# Nanobody design against a Sulfobacillus NfeD-like domain

A loop tryptophan was the most distinctive residue of this site on the NfeD-like C-terminal domain-containing protein from Sulfobacillus. Beside it lay strands bearing leucine and valine, bordered by charged residues. All structures and changes in binding described here came from computation, not experiment.

Target sequence: MSYRPSIDRLTGQSGTVIDTVPGERRGTGVVRVSGELWTAETDWPEALLPQTPVLVVGRSGLRLSVLPERGGSNEAN

Starting nanobody (VHH): QVQLQESGGGLVQPGGSLRLSCAASGSGFTINIAGWYRQVPGKERELVATITSGGTTLFADSARGRFTISRGNAKNTVYLQMNNLKPEDTAVYYCWSVFSDSSDYPTWGQGTQVTVSS

Predicted complex (target, then binder):
Amino acid sequence: MSYRPSIDRLTGQSGTVIDTVPGERRGTGVVRVSGELWTAETDWPEALLPQTPVLVVGRSGLRLSVLPERGGSNEAN
Amino acid sequence: QVQLQESGGGLVQPGGSLRLSCAASGSGFTINIAGWYRQVPGKERELVATITSGGTTLFADSARGRFTISRGNAKNTVYLQMNNLKPEDTAVYYCWSVFSDSSDYPTWGQGTQVTVSS
């Protein structure tokens, strides 16, 4: 019986930031997805703060790439 | 190097429909996950819709029931069908995609304007 979920099944799921995820891939934070905690990073221009809703868009090993459901910045801002 | 080209934006009357397209340059790429953000001037970007390679979709509450998202047969194009458009749907729509042969990060489009005028 598997004790950890497949990372491939996480793509497309929503989650919530637990520990700040630095923007522009400057580091990692933590997100909760389907009740599990994952290391996460993002290429979003701004840091994703705790409680920000996010979407899982990729993975590398045990690290998830995420995007926010709402974010203030693009280059035009 | 892959680039995304958006098309299908424009001016439409309330209640009308538009179909946005987002095509990857080149061939041989599969989309793992893709979607659309929109930005109303002066406001944050909002995630509107996503689709995975397996066909699972997610929609913002504001879009659910009126918009659909799909992938083209070649698997390198994503469509956003927008029906029953309202003035509050006026925004720049940005597509993004994560491809099977890339580094787990999205490629971004440059945006296409959708204007719904009464």

Numbering runs sequentially along each chain, without an antibody scheme. In the starting model, binder framework residues Y37, R45 and W108 lay against that tryptophan, target W44, while binder I33, T50, W96 and V98 covered target L55 and V57. Every mutation was made in the binder, on the working design: the best one up to that point.

## 1. D104L, Y105E

Variant D104L/Y105E, scored against the target, showed a large loss in predicted affinity. In CDR3, D104 had rested on target G58 and R59 and made a backbone hydrogen bond to S65, while Y105 had hydrogen-bonded to target R25 and E41. The variant had no reliable pose. Replacing a ring with an acid near target E41 and D43 may have been costly, but the mutations were not separated.

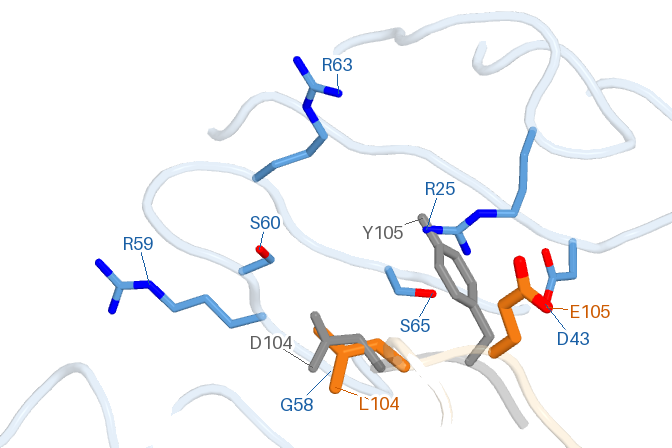
D104L and Y105E near target R25, D43, G58, R59 and S65, with old side chains gray, new ones orange and target residues blue. Throughout, dashed lines are the polar contacts of just the one model drawn; some don't hold up in repeat predictions, and the text doesn't count them.

## 2. Y105F

According to the structural model, Y105F increased binding to the target. Removing the hydroxyl ended the hydrogen bonds to target R25 and E41, yet the ring still lay against R25, E41 and D43 and now also reached T42 and S65. Binder E46 lost touch with target R70. Closer seating of the ring apparently outweighed hydrogen bonds that water could also supply. Y105F entered the working design.

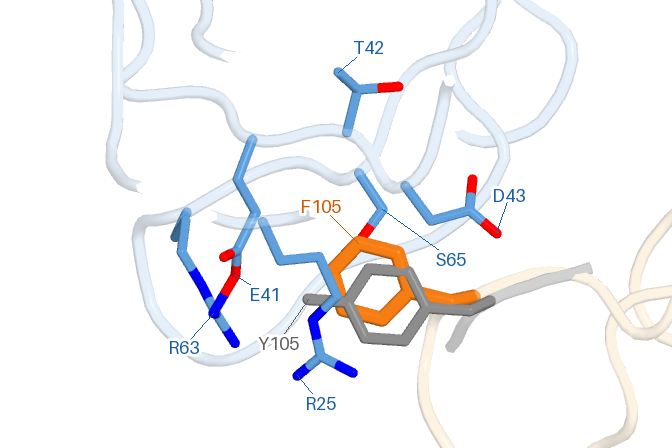
Y105F beside target R25, E41, T42, D43 and S65.

## 3. W96N, V98I, D104Y

After W96N, V98I and D104Y, the binder was predicted to hold the target far more loosely than the working design did. W96 had spanned target L55, V57 and L67, V98 had touched V57, and D104 had lain along G58 to S60. No dependable pose emerged. A small, polar asparagine would cover that hydrophobic patch poorly, although either accompanying CDR3 mutation could have contributed.

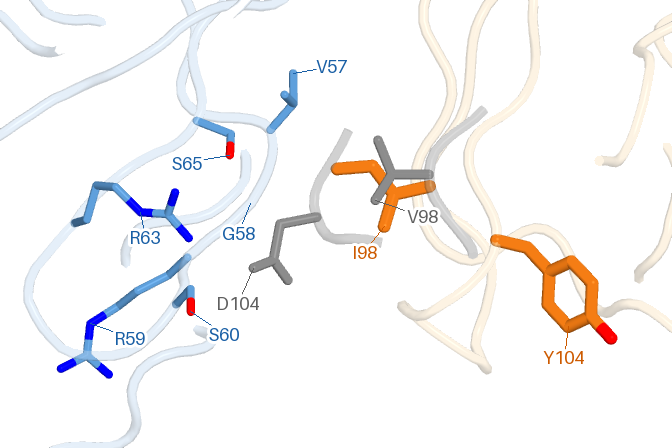
D104Y and V98I near target V57, G58, R59 and S65, with the variant laid onto the earlier pose.

## 4. L58N, P106A

Variant L58N/P106A showed essentially no change in predicted affinity and was not kept. Binder L58, in CDR2, had only grazed target G12, S14 and E69, and asparagine made no lasting contact. In CDR3, alanine exchanged proline's packing against target D43, V57 and L67 for a backbone hydrogen bond to D43. Binder F105 lost target E41, T42 and S65, while binder E46 regained target R70. These gains and losses may have cancelled.

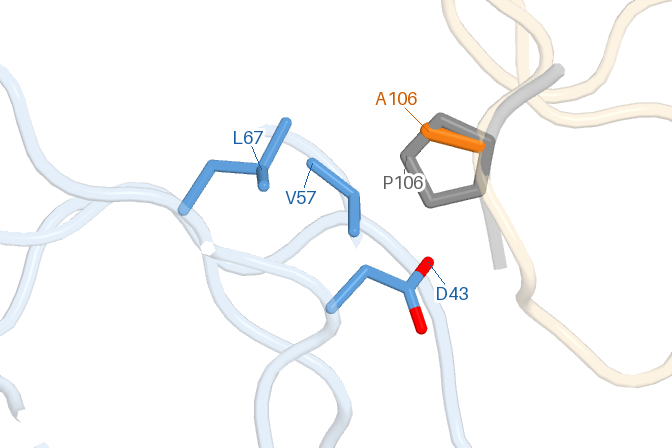
P106A beside target D43, V57 and L67.

## 5. I33P, D104P, F105P

In the model, I33P, D104P and F105P together sharply decreased binding. I33, in CDR1, had contacted target T11, L55 and V57, while D104 and F105 had held CDR3 against the stretch around target R59, S65 and E41. The variant could not be placed with confidence. It lacked both the branched side chain and the aromatic ring, and consecutive prolines at 104 to 106 may have distorted the loop.

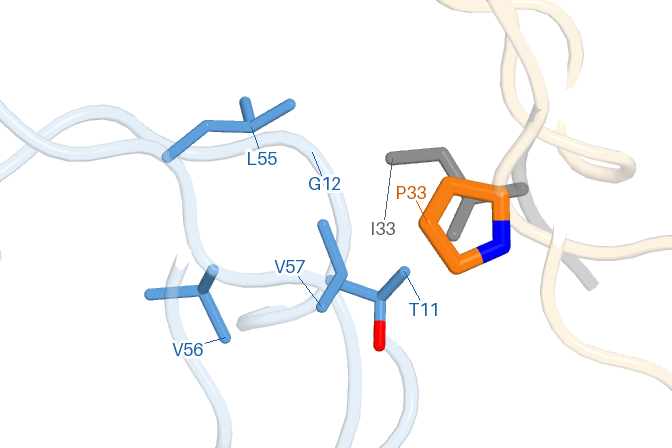
I33P near target T11, L55 and V57, with the variant laid onto the earlier pose.

## 6. D104L, F105K, P106N

After D104L, F105K and P106N, the predicted hold on the target was much looser. This rewrote the CDR3 segment running from target G58 and R59 across E41 and D43 to L67, and no trustworthy pose remained. Lysine might seem suited to the target's acids, but it lacks a flat packing face and would also sit near target R25. No single mutation could be blamed.

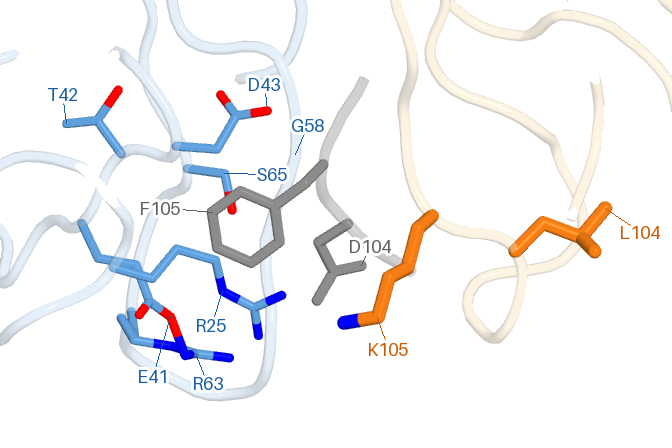
F105K and D104L near target R25, E41, D43, G58 and S65, with the variant laid onto the earlier pose.

## 7. I33F, L58V, P106F

Variant I33F/L58V/P106F suffered a large loss in computed affinity. F33 kept only target V57, V58 settled against target G12, L55 and V57, and F106 touched target D43 and P45 but not V57 or L67. The pose shifted: binder T50 moved from target L55 to V57 and binder V98 reached target D43, while binder Y37 and R45 lost target L67 and W44, respectively. The bulky rings probably pushed the binder out of register.

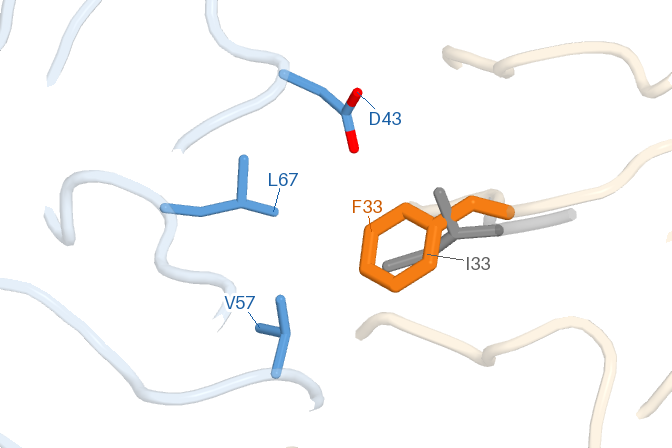
I33F with target D43, V57 and L67, and the old binder laid onto the new pose.

## 8. I33L

According to the structural model, I33L greatly decreased binding. Leucine kept target T11 and V57 but traded L55 for G12, and the pose moved. Binder T50, W96 and P106 lost their contacts with target L55, L67 and D43, respectively. Because the two side chains are equal in size and similarly hydrophobic, this isolated mutation pointed to shape: isoleucine's branch near the backbone seemed to seat the wider interface.

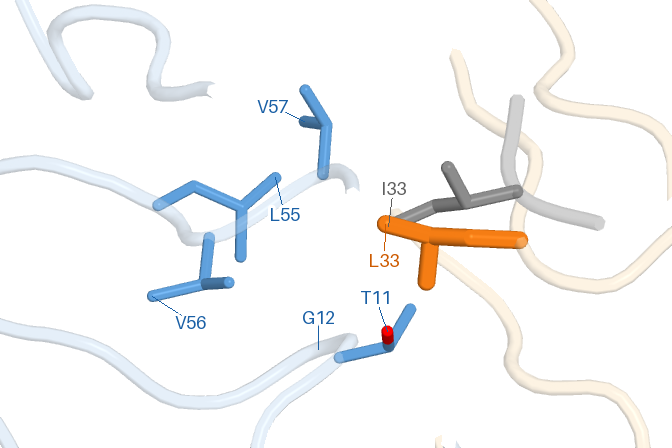
I33L beside target T11, G12, L55 and V57.

## 9. T50M, L58Y, P106Y

After T50M, L58Y and P106Y, the binder was expected to grip the target far more loosely. T50, in CDR2, had touched target L55, binder L58 had skimmed the site's edge, and P106 had fitted against target D43, V57 and L67. Each replacement was larger, and the model found no convincing pose. Crowding was a plausible cause, though its location was unresolved.

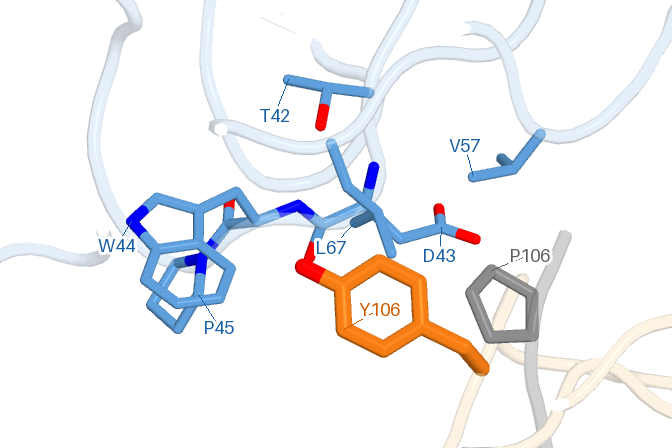
P106Y near target D43, W44, P45, V57 and L67.

## 10. V98I, F99L, P106L

Variant V98I/F99L/P106L lost much of its predicted affinity. V98 and P106 had both contacted target V57, whereas their CDR3 neighbour F99 had no persistent target contact. The resulting pose was too uncertain to read. Enlarging both residues beside V57 may have overfilled the space, or removing F99's ring may have altered the loop.

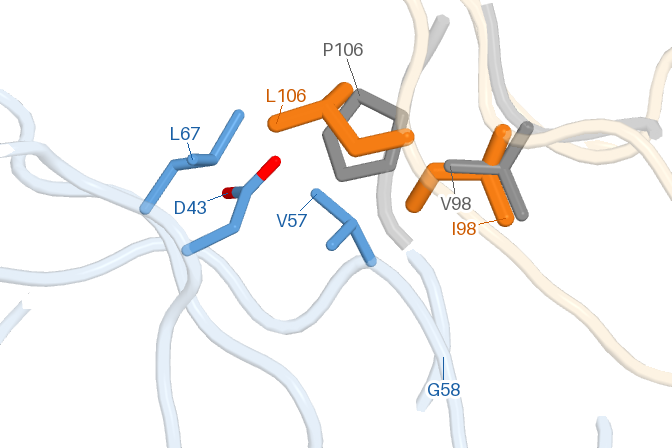
P106L and V98I near target D43, V57 and L67, with the variant laid onto the earlier pose.

## 11. N32D, T52S, D104P

The structural model indicated that N32D, T52S and D104P together increased binding. In CDR1, D32 gained a faint contact with target T11; in CDR2, S52 gave up threonine's light touch on target T11 and G12. P104 lost target S60 but kept G58, R59 and the backbone hydrogen bond to S65, so those contacts did not need aspartate. Proline may have stiffened CDR3 in a useful shape, though its contribution was not isolated. All three mutations were carried forward.

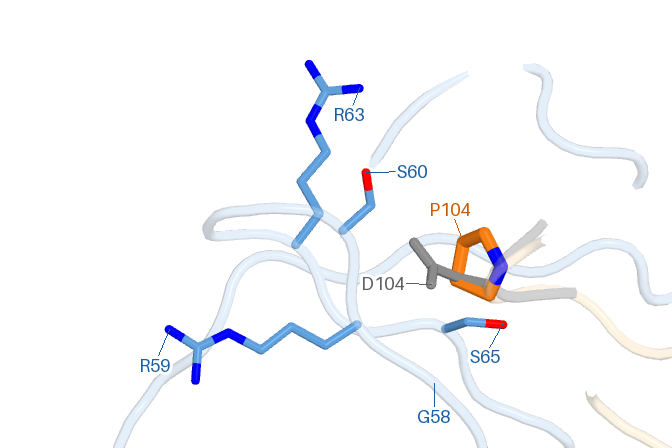
D104P beside target G58, R59, S60 and S65.

## 12. D32N, I33S, L58S

After D32N, I33S and L58S, the modelled hold was far looser than the working design's. N32 and S58 lost the marginal contacts of their predecessors. S33 hydrogen-bonded to the backbone of target V57 but gave up isoleucine's packing on T11 and V57. That polar bond probably could not replace a fitted hydrophobic side chain, although the other mutations shared in the result.

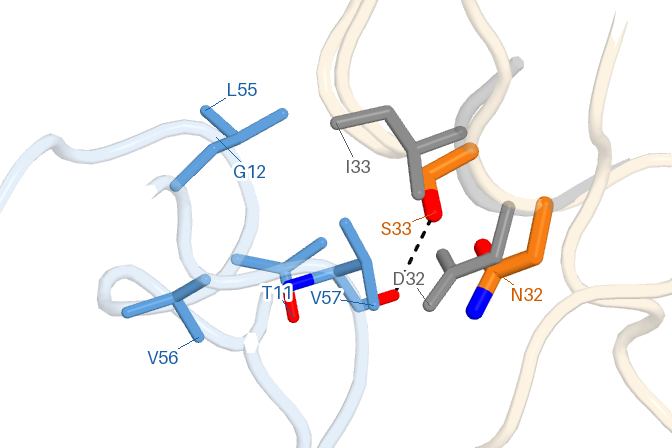
I33S and D32N near target T11, G12, L55 and V57.

## 13. D32R

Variant D32R, scored against the target, showed a steep loss in predicted affinity. Aspartate had merely brushed target T11, yet arginine left no credible pose, so the lost contact alone explained little. A long, positive side chain may have been crowded here or repelled by target arginines such as R59.

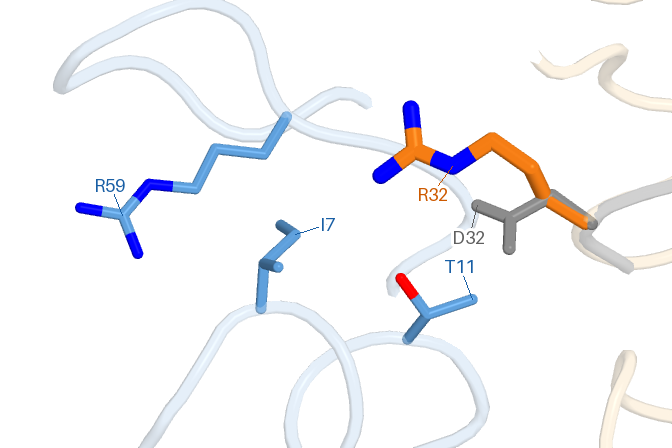
D32R near target I7, T11 and R59, with the variant laid onto the earlier pose.

## 14. S52T, G55D

According to the model, the CDR2 mutations S52T and G55D increased binding. The restored threonine again brushed target T11 and G12, while position 55 made no stable contact as either glycine or aspartate. The contacts did little to explain the gain; a change in loop shape or long-range charge attraction was possible. Both mutations joined the working design.

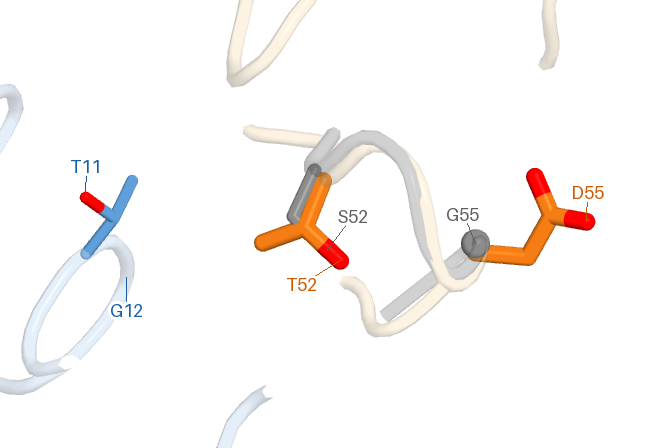
S52T and G55D with target T11 and G12.

## 15. G54D, S100V, D101G

After G54D, S100V and D101G, the binder was predicted to hold the target about as tightly as the working design did. Neither position 54 in CDR2 nor 100 and 101 in CDR3 touched the target consistently, before or after. These positions seemed tolerant of this combination, which was not adopted.

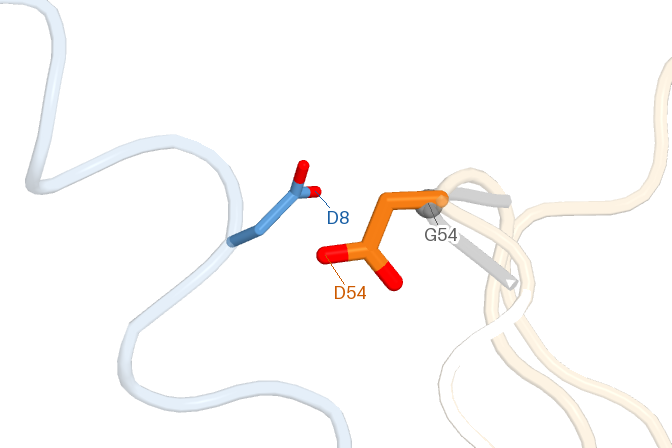
G54D with target D8.

## 16. I33L, T56V, F105Y

Variant I33L/T56V/F105Y showed a large drop in computed affinity. L33 again added target G12 to its T11 and V57 contacts, and CDR2 position 56 stayed clear of the target. Y105 hydrogen-bonded to target E41 and kept R25, but lost T42, D43 and S65. The result agreed with the earlier single mutations, which favored isoleucine at 33 and phenylalanine at 105.

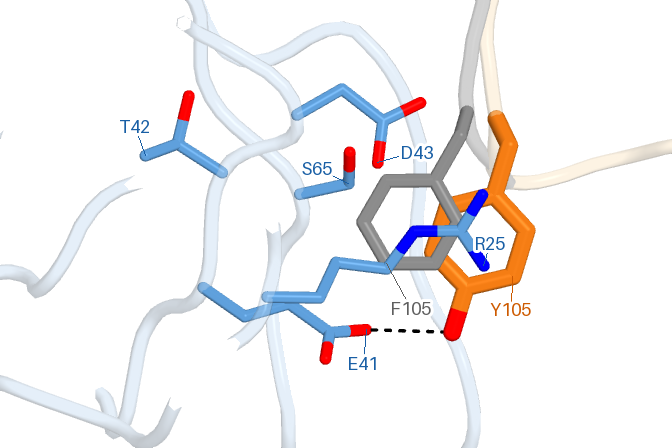
F105Y beside target R25, E41, T42, D43 and S65.

## 17. S53K, T56M

In the structural model, S53K and T56M strongly decreased binding. Neither CDR2 position had a regular target contact before or after, but framework L47 lost its backbone hydrogen bond to target E69. The cause was evidently indirect. Added positive charge or a reshaped CDR2 might have been responsible, but the contacts did not settle it.

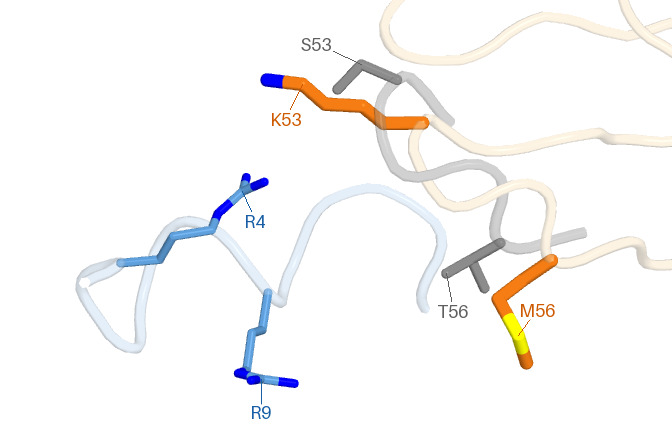
S53K and T56M with target R4 and R9.

## The final design and what the target favored

The best design was variant 14, which differed from the start by N32D, G55D, D104P and Y105F. It was predicted to bind far better than the start, with a confidently modelled interface.

Final sequence: QVQLQESGGGLVQPGGSLRLSCAASGSGFTIDIAGWYRQVPGKERELVATITSGDTTLFADSARGRFTISRGNAKNTVYLQMNNLKPEDTAVYYCWSVFSDSSPFPTWGQGTQVTVSS

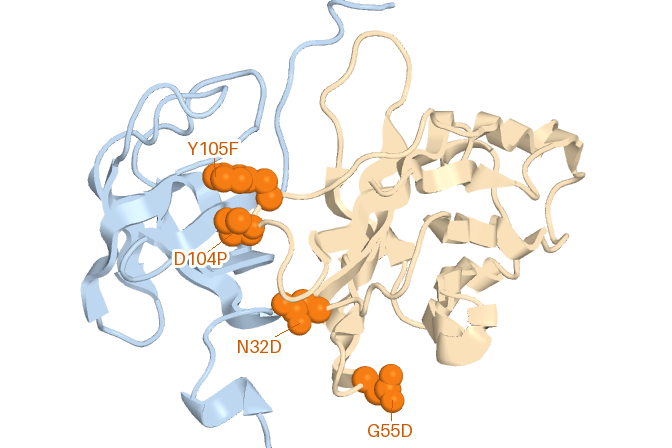
The whole final complex, with the target pale blue, the binder pale orange and side chains that differ from the start as orange spheres.

The predictions favored closely fitted hydrophobic cover over target L55, V57 and L67, supplied by binder I33, T50, W96, V98 and P106. Position 33 called for isoleucine's shape, with even leucine faring badly. Position 106 appeared to need a compact residue: alanine was tolerated, whereas every variant with something larger than proline lost ground, always alongside other mutations.

Against target R25, E41, T42, D43 and S65, the models preferred phenylalanine to tyrosine at binder 105. Proline suited 104, preserving the backbone hydrogen bond to target S65. The framework completed the interface, with binder Y37, R45 and W108 against target W44, and binder Y37, L47 and R45 hydrogen-bonded to the backbone of target P68, E69 and G71. These framework positions were never varied.

At the rim, aspartates at binder 32 and 55 appeared in improved variants, without proof of individual benefit. The predictions argued against arginine at 32 and, less certainly, against lysine at 53, extra bulk over the hydrophobic patch, and trading fitted packing for a hydrogen bond at 33 or 105.